# Reshaping a nanobody interface against the SOS cell division inhibitor

The target was the SOS cell division inhibitor, possibly a single domain of it, and the binder was a 115-residue nanobody.

Target sequence: MADPREHLDRFDQLMADLGRALSDQDWDRLVKLNRQVQPAAEPLMAALEAQELSADEVRTRLEEMQQLVEAMDQGAVRARQEAQDALKGVNQNRNAAKMYQNVSSNRPK

Starting nanobody: QLQLVESGGGLVQAGGSMRLSCAASRNLRNYIMGWHRQAPGKQRELVAKIFVKYTSYADSVKGRFTISRDNTKNTVYLQMNSLKVEDTAVYYCAAEDLSTSESYWGQGTQVTVSS

This is the structural model for those sequences.
């Protein structure tokens, strides 16, 4: 009874939520959302195999999700490095370095 | 034409491990790749499949087998752990072309699990 388009819409919403959480560097939310990736992909693959969705529609979304996950992994590495720097006392200059970095780059709103 | 060549099969004792490889003659981006098996006197059955990063497994092998791929080598792998006598079969690498729905098959590799 479920419309295959509903599976696409849900997957697209998950990608948007992941992208936003990644932009916000909200690591707790990223972990929770990442656990939903495989279950959200299962109905897309089922619909692809039933020829209810096209290969292009499903592949495009899976490739975009893969890029998000890769960006998450890179962001997680960077966050881990920042935590290590904080433990070494370099963190005393972290607000100064962060302020210097924010002045020299696009400021988030 | 896509060509698929399996390797890595052989004899292994129950509880053991084995890794199968499937080398493809061209890029795998537009294919669902999979492993199937056929035991003597039985029909061929799907074991595992992979598309992009999505993977799926038959219930009988979940937790014991892992499918993976290396896009730079155009190669798909099946890591088989905790092998059982029931896993004895000829294992086939398969590719489903998503644009044509045509299937391509390797010639198979024998896996024999002895008790």
């Amino acid at each position: 009874m479920a419309d295959p388009r509903e599976h696409l819409d849900r997957f697209d919403q998950l990608m948007a939520d992941l992208g936003r959480a990644l932009s916000d560097q909200d690591w707790d939310r990223l972990v929770k959302l990442n656990r939903q990736v495989q279950p959200a992909a299962e109905p897309l693959m089922a619909a692809l195999e039933a020829q209810e969705l096209s290969a292009d529609e499903v592949r495009t979304r899976l490739e975009e999700m893969q890029q998000l996950v890769e960006a998450m992994d890179q962001g997680a590495v960077r966050a881990r490095q920042e935590a290590q720097d904080a433990l070494k006392g370099v963190n005393q200059n972290r607000n100064a370095a962060k302020m210097y970095q924010n002045v020299s780059s696009n400021r988030p709103k | 034409q896509l060509q698929l060549v399996e390797s890595g099969g052989g004899l292994v004792q129950a509880g053991g491990s084995m890794r199968l490889s499937c080398a493809a003659s061209r890029n795998l981006r537009n294919y669902i790749m999979g492993w199937h098996r056929q035991a003597p006197g039985k029909q061929r059955e799907l074991v595992a499949k992979i598309f992009v990063k999505y993977t799926s497994y038959a219930d009988s092998v979940k937790g014991r087998f892992t499918i993976s791929r290396d896009n730079t080598k155009n190669t798909v792998y099946l890591q088989m752990n905790s092998l059982k006598v029931e896993d004895t079969a000829v294992y086939y690498c398969a590719a489903e072309d998503l644009s044509t729905s045509e299937s391509y098959w390797g010639q198979g590799t024998q896996v024999t699990v002895s008790s």

The site was mostly helical and ran from target Q38 to Q66. It combined hydrophobic residues, including M45, L48, A55 and L62, with charged ones such as E42, E49, R59 and E63, while Q51 lay in a loop. Numbering is sequential along each chain and follows no antibody scheme.

Every structure and effect described here came from a computed prediction of the interface, and none was measured. Each step made one substitution in the parent sequence, meaning the best design up to that point.

## Step 1: V52Q

Binder V52, in CDR2, rested against target L62 and Q66. With glutamine there, predicted binding was far weaker, and the substitution was dropped. The variant had no reliable pose, possibly because a longer, polar side chain was a poor partner for leucine.

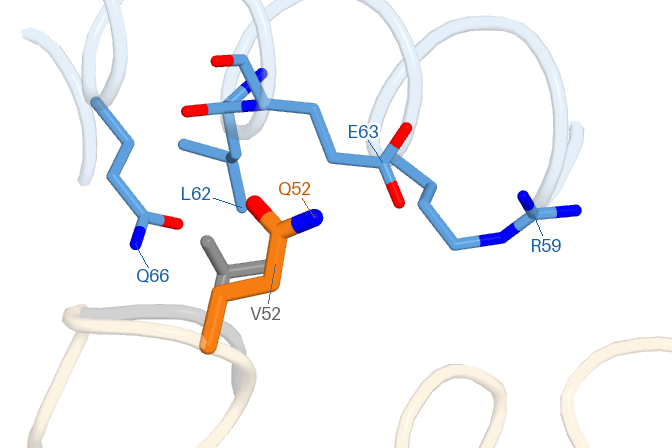
V52Q is overlaid on the parent pose, with the old side chain gray, the new one orange and target R59, L62, E63 and Q66 blue. In every panel, a dashed line is a polar contact in that particular model; the description keeps to bonds found in a majority of the models.

## Step 2: K49R

Binder K49, in CDR2, formed a salt bridge with target E49. The arginine variant scored far below the parent sequence and was discarded. It could not be placed with confidence despite keeping the positive charge, which suggested that lysine's size or geometry also mattered.

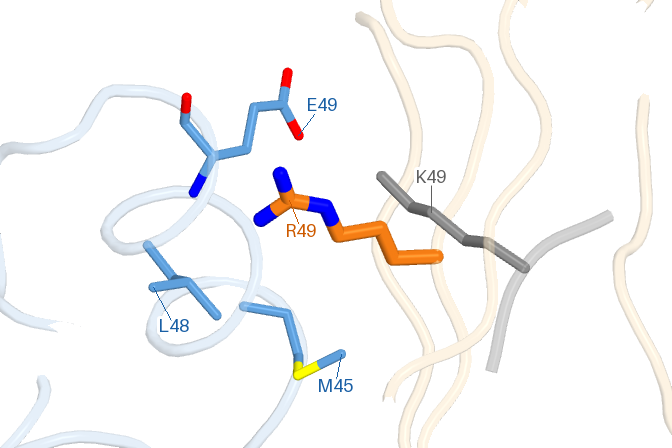
K49R is shown with target M45, L48 and E49.

## Step 3: K53D

Binder K53, also in CDR2, lay against target Q66. Aspartate made predicted binding stronger, and K53D entered the parent sequence.

D53 still touched Q66 but now hydrogen-bonded to it, and added a backbone hydrogen bond to target Q38. Elsewhere, binder R29 gained a salt bridge with target E63, while binder Y54 lost contact with Q38. A short carboxylate can accept a hydrogen bond from a glutamine amide, which may explain part of the gain.

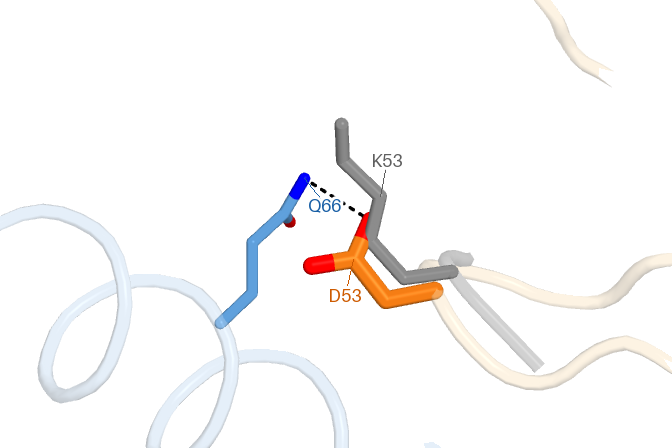
K53D is shown beside target Q66.

## Step 4: L98Y

In CDR3, binder L98 sat against target L48 and A55. Tyrosine scored far below the parent sequence, so leucine stayed. No dependable binding arrangement emerged, and a plausible reason was that the rigid ring was too bulky for this hydrophobic patch.

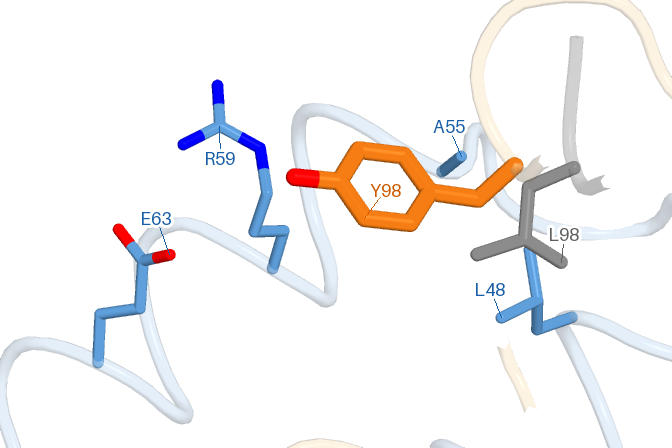
L98Y is shown with target L48, A55, R59 and E63.

## Step 5: V52Q

V52Q was tried in the parent sequence carrying D53, where binder V52 touched target L62 and E63. Predicted binding was again far weaker, and valine was retained. The pose was uncertain in both backgrounds, supporting the idea that this spot preferred a compact, nonpolar side chain.

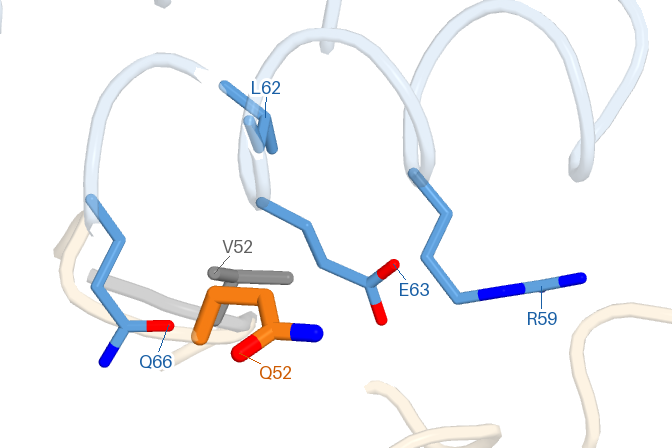
V52Q is overlaid on the parent pose near target R59, L62, E63 and Q66.

## Step 6: F51L

Binder F51, in CDR2, nestled among target M45, L48, R59 and L62. Changing it to leucine left predicted binding far weaker, and F51 was kept. The variant had no trustworthy placement. Although hydrophobic, leucine probably could not cover the surface spanned by the broad aromatic ring.

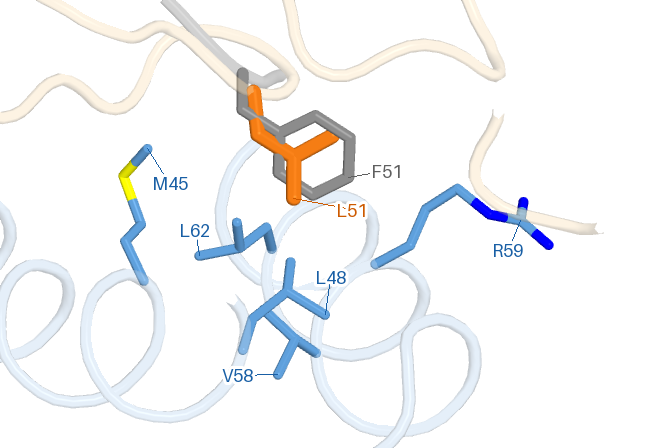
F51L is shown among target M45, L48, V58, R59 and L62.

## Step 7: L98I

Binder L98, in contact with target L48 and A55, was exchanged for its isomer isoleucine. The variant scored about level with the parent sequence and was not adopted.

I98 touched A55 but no longer L48, and binder E96 was no longer close to the like-charged target E49. Similar size and hydrophobicity probably made the exchange tolerable, and reduced repulsion may have offset the lost packing.

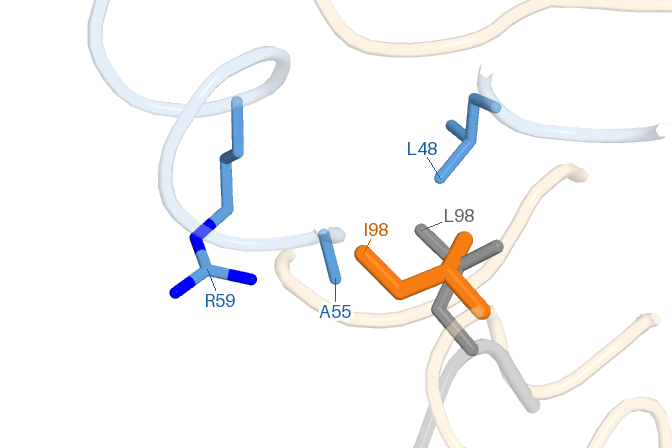
L98I is shown with target L48, A55 and R59.

## Step 8: L98F

Phenylalanine was next to replace binder L98 against target L48 and A55. Predicted binding became far weaker, and the parent sequence stood. As with tyrosine, the pose was unresolved. Since phenylalanine lacks tyrosine's hydroxyl, the bulk or shape of the ring was the likelier problem in both.

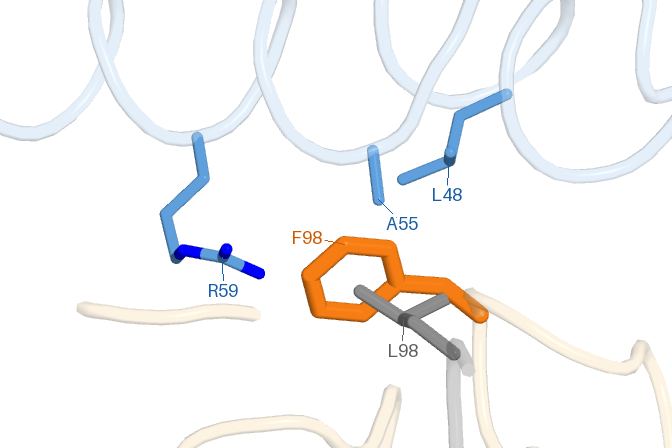
L98F is shown with target L48, A55 and R59.

## Step 9: I32E

Binder I32, in CDR1, leaned on target M45 and E49. The glutamate variant scored far below the parent sequence and was set aside. Its contacts could not be reliably assigned, but it presumably removed a nonpolar partner for M45 and brought a negative charge toward E49.

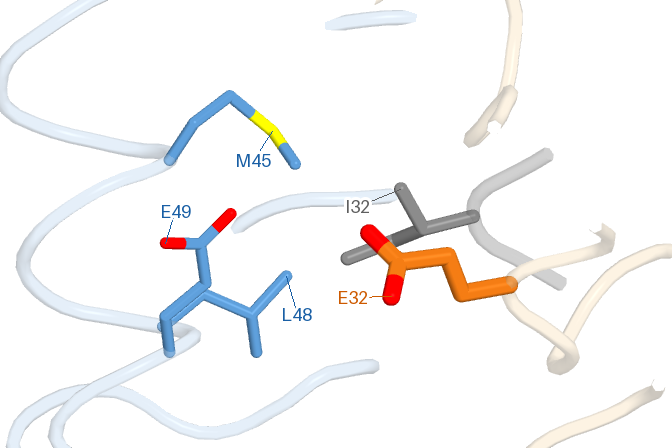
I32E is shown with target M45, L48 and E49.

## Step 10: S101Y

Binder S101, in CDR3, only grazed target Q51. With tyrosine, predicted binding was stronger, and S101Y was carried forward alongside K53D. Y101 packed against Q51, so the larger side chain seemed to reach a part of the target loop that serine had left mostly uncovered.

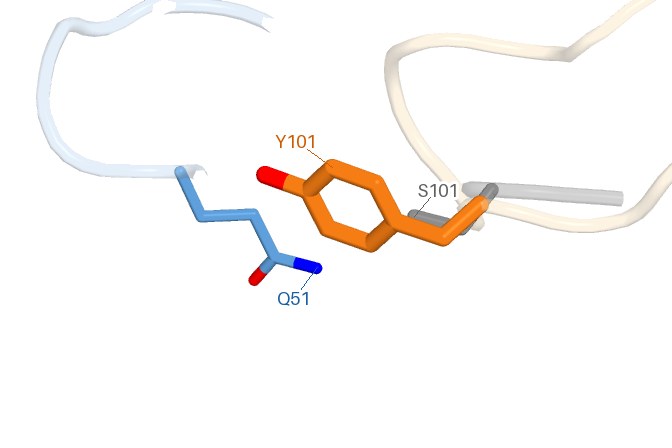
S101Y is shown beside target Q51.

## Step 11: T55K

Binder T55, in CDR2, made a backbone hydrogen bond to target Q38. Lysine left predicted binding essentially unchanged, and threonine remained. K55 made the same bond, as might be expected for a contact that used the binder's main chain.

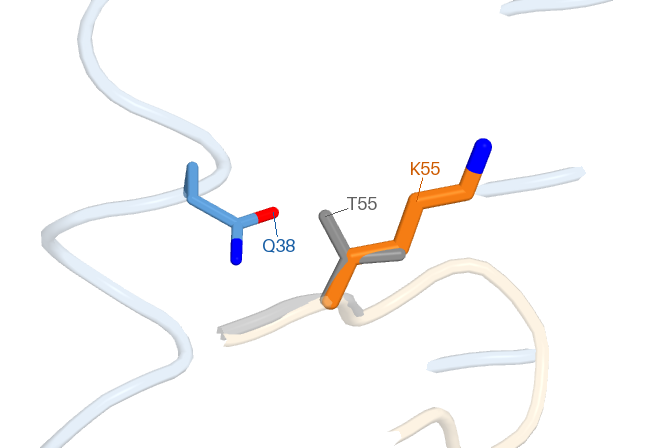
T55K is shown beside target Q38.

## Step 12: K49N

Binder K49, the salt-bridge partner of target E49, was changed to asparagine. This variant scored far below the parent sequence, and lysine was kept. No convincing pose was found. A short, neutral amide cannot form a salt bridge, and together with K49R the result implied a need for both charge and fit.

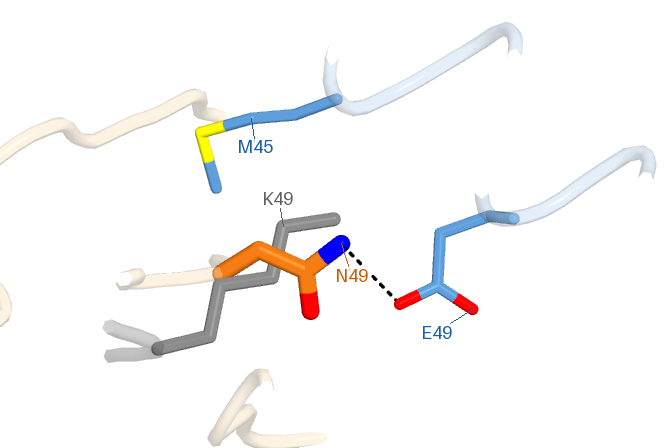
K49N is shown with target M45 and E49.

## Step 13: Y101G

Binder Y101, which lay against target Q51, was replaced by glycine. Predicted binding was weaker, so tyrosine stayed. G101 made only glancing contact with Q51, although binder V52 picked up a contact with target R59. Both serine and glycine had now scored below tyrosine, consistent with a benefit from packing against the loop.

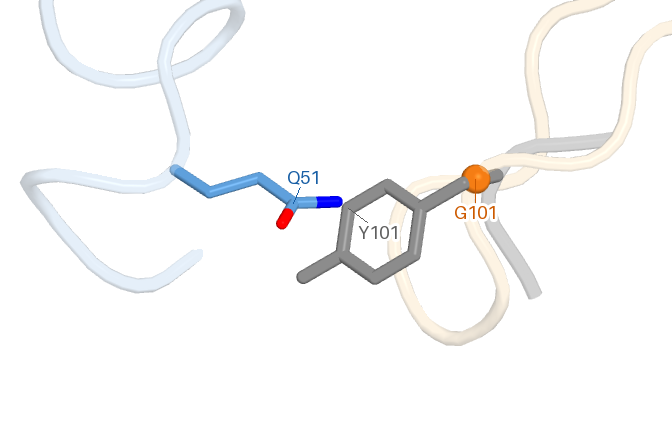
Y101G is shown beside target Q51.

## Step 14: Y54A

Binder Y54, in CDR2, covered target A41, E42 and M45. Trimming it to alanine put the design far below the parent sequence, and the substitution was rejected. The nanobody's position became uncertain, probably because a methyl group could not replace a ring lying across neighboring turns of the helix.

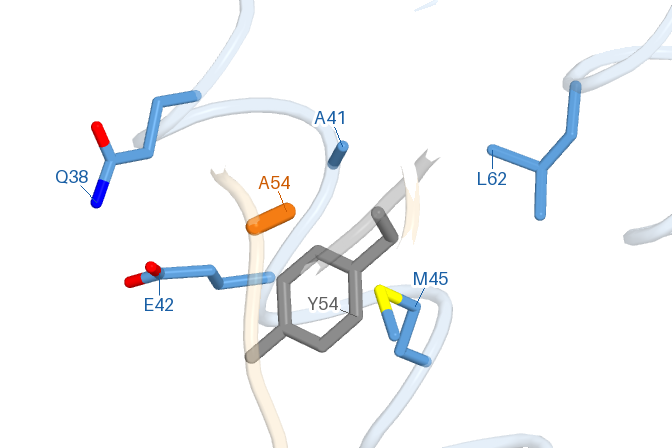
Y54A is shown with target Q38, A41, E42, M45 and L62.

## Step 15: T55N

Asparagine took the place of binder T55, whose backbone bonded to target Q38. The two designs scored about the same, and the parent sequence was unchanged. N55 preserved the hydrogen bond, as lysine had, suggesting that side-chain identity mattered little here.

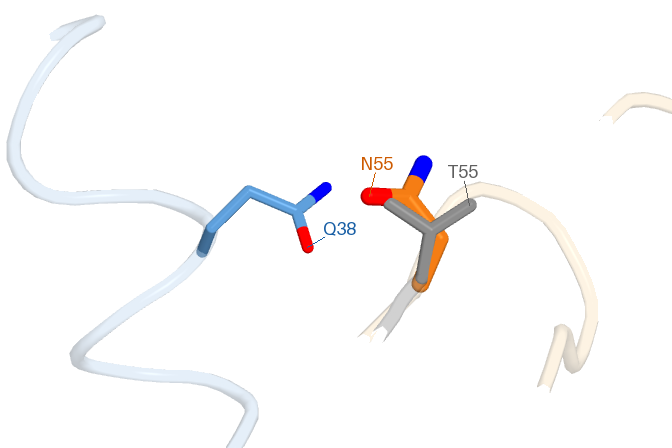
T55N is shown beside target Q38.

## Step 16: E96L

Binder E96, in CDR3, sat close to target E49, another negative charge. The leucine variant scored above the parent sequence and replaced it.

L96 made no persistent contact with the target. However, binder Y101 gained a hydrogen bond to the backbone of target L48 and packed against E49, while binder D53 lost its backbone bond to target Q38. The benefit probably came from removing repulsion and letting Y101 settle more closely onto the target.

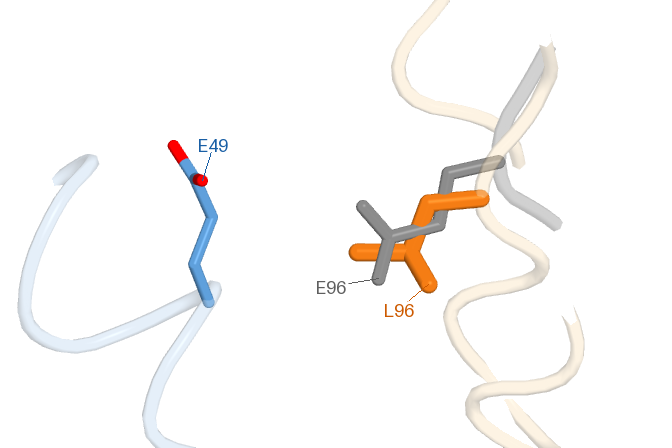
E96L is shown with target E49.

## Step 17: I32N

Binder I32, still against target M45 and E49, was changed to asparagine. Predicted binding was far weaker, and isoleucine was retained. The complex could not be modelled with confidence. Because a neutral polar residue had fared poorly too, lost hydrophobic packing seemed a better shared explanation for I32E and I32N than charge alone.

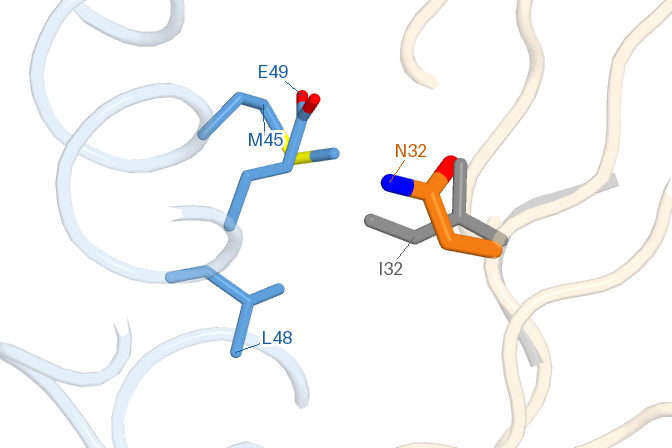
I32N is overlaid on the parent pose near target M45, L48 and E49.

## The resulting design

The best design came from step 16 and carried K53D, E96L and S101Y. It scored far above the starting nanobody, and its interface was predicted with confidence.

Final nanobody: QLQLVESGGGLVQAGGSMRLSCAASRNLRNYIMGWHRQAPGKQRELVAKIFVDYTSYADSVKGRFTISRDNTKNTVYLQMNSLKVEDTAVYYCAALDLSTYESYWGQGTQVTVSS

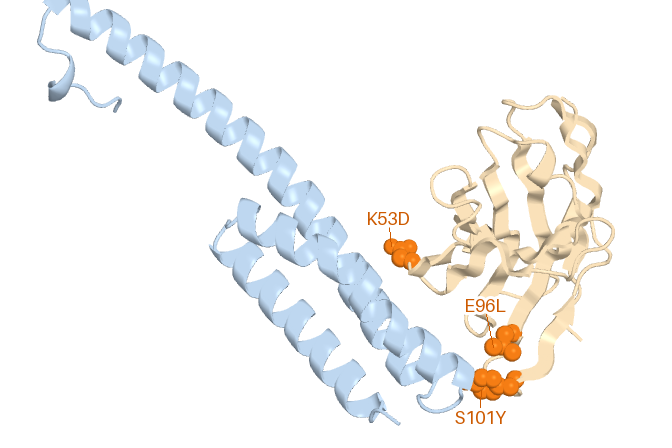
The whole final complex is shown with the target pale blue, the binder pale orange and the side chains that differ from the start as orange spheres.

## What the predictions favored for this target

The predictions favored a closely fitted hydrophobic core over target M45, L48, A55 and L62. On the binder, this meant aromatic rings at F51 and Y54, branched nonpolar side chains at I32 and V52, and leucine or isoleucine at position 98. Beside that core, binder K49 paired with target E49, and neither arginine nor asparagine could stand in for it.

The gains in predicted binding came around this core. Binder D53 offered target Q66 a hydrogen-bond acceptor, binder Y101 reached target Q51 and the L48 backbone, and uncharged binder L96 removed a like charge near target E49. Binder position 55 bonded through its backbone and accepted threonine, lysine or asparagine. In the final model, binder R29 and N30 also engaged target R59, and R29 paired with target E63, but neither binder position was varied.

The changes to avoid, by these predictions, were polar residues at binder positions 32 and 52, smaller side chains at 51, 54 and 101, aromatic rings at 98, replacement of K49, and a negative charge facing target E49.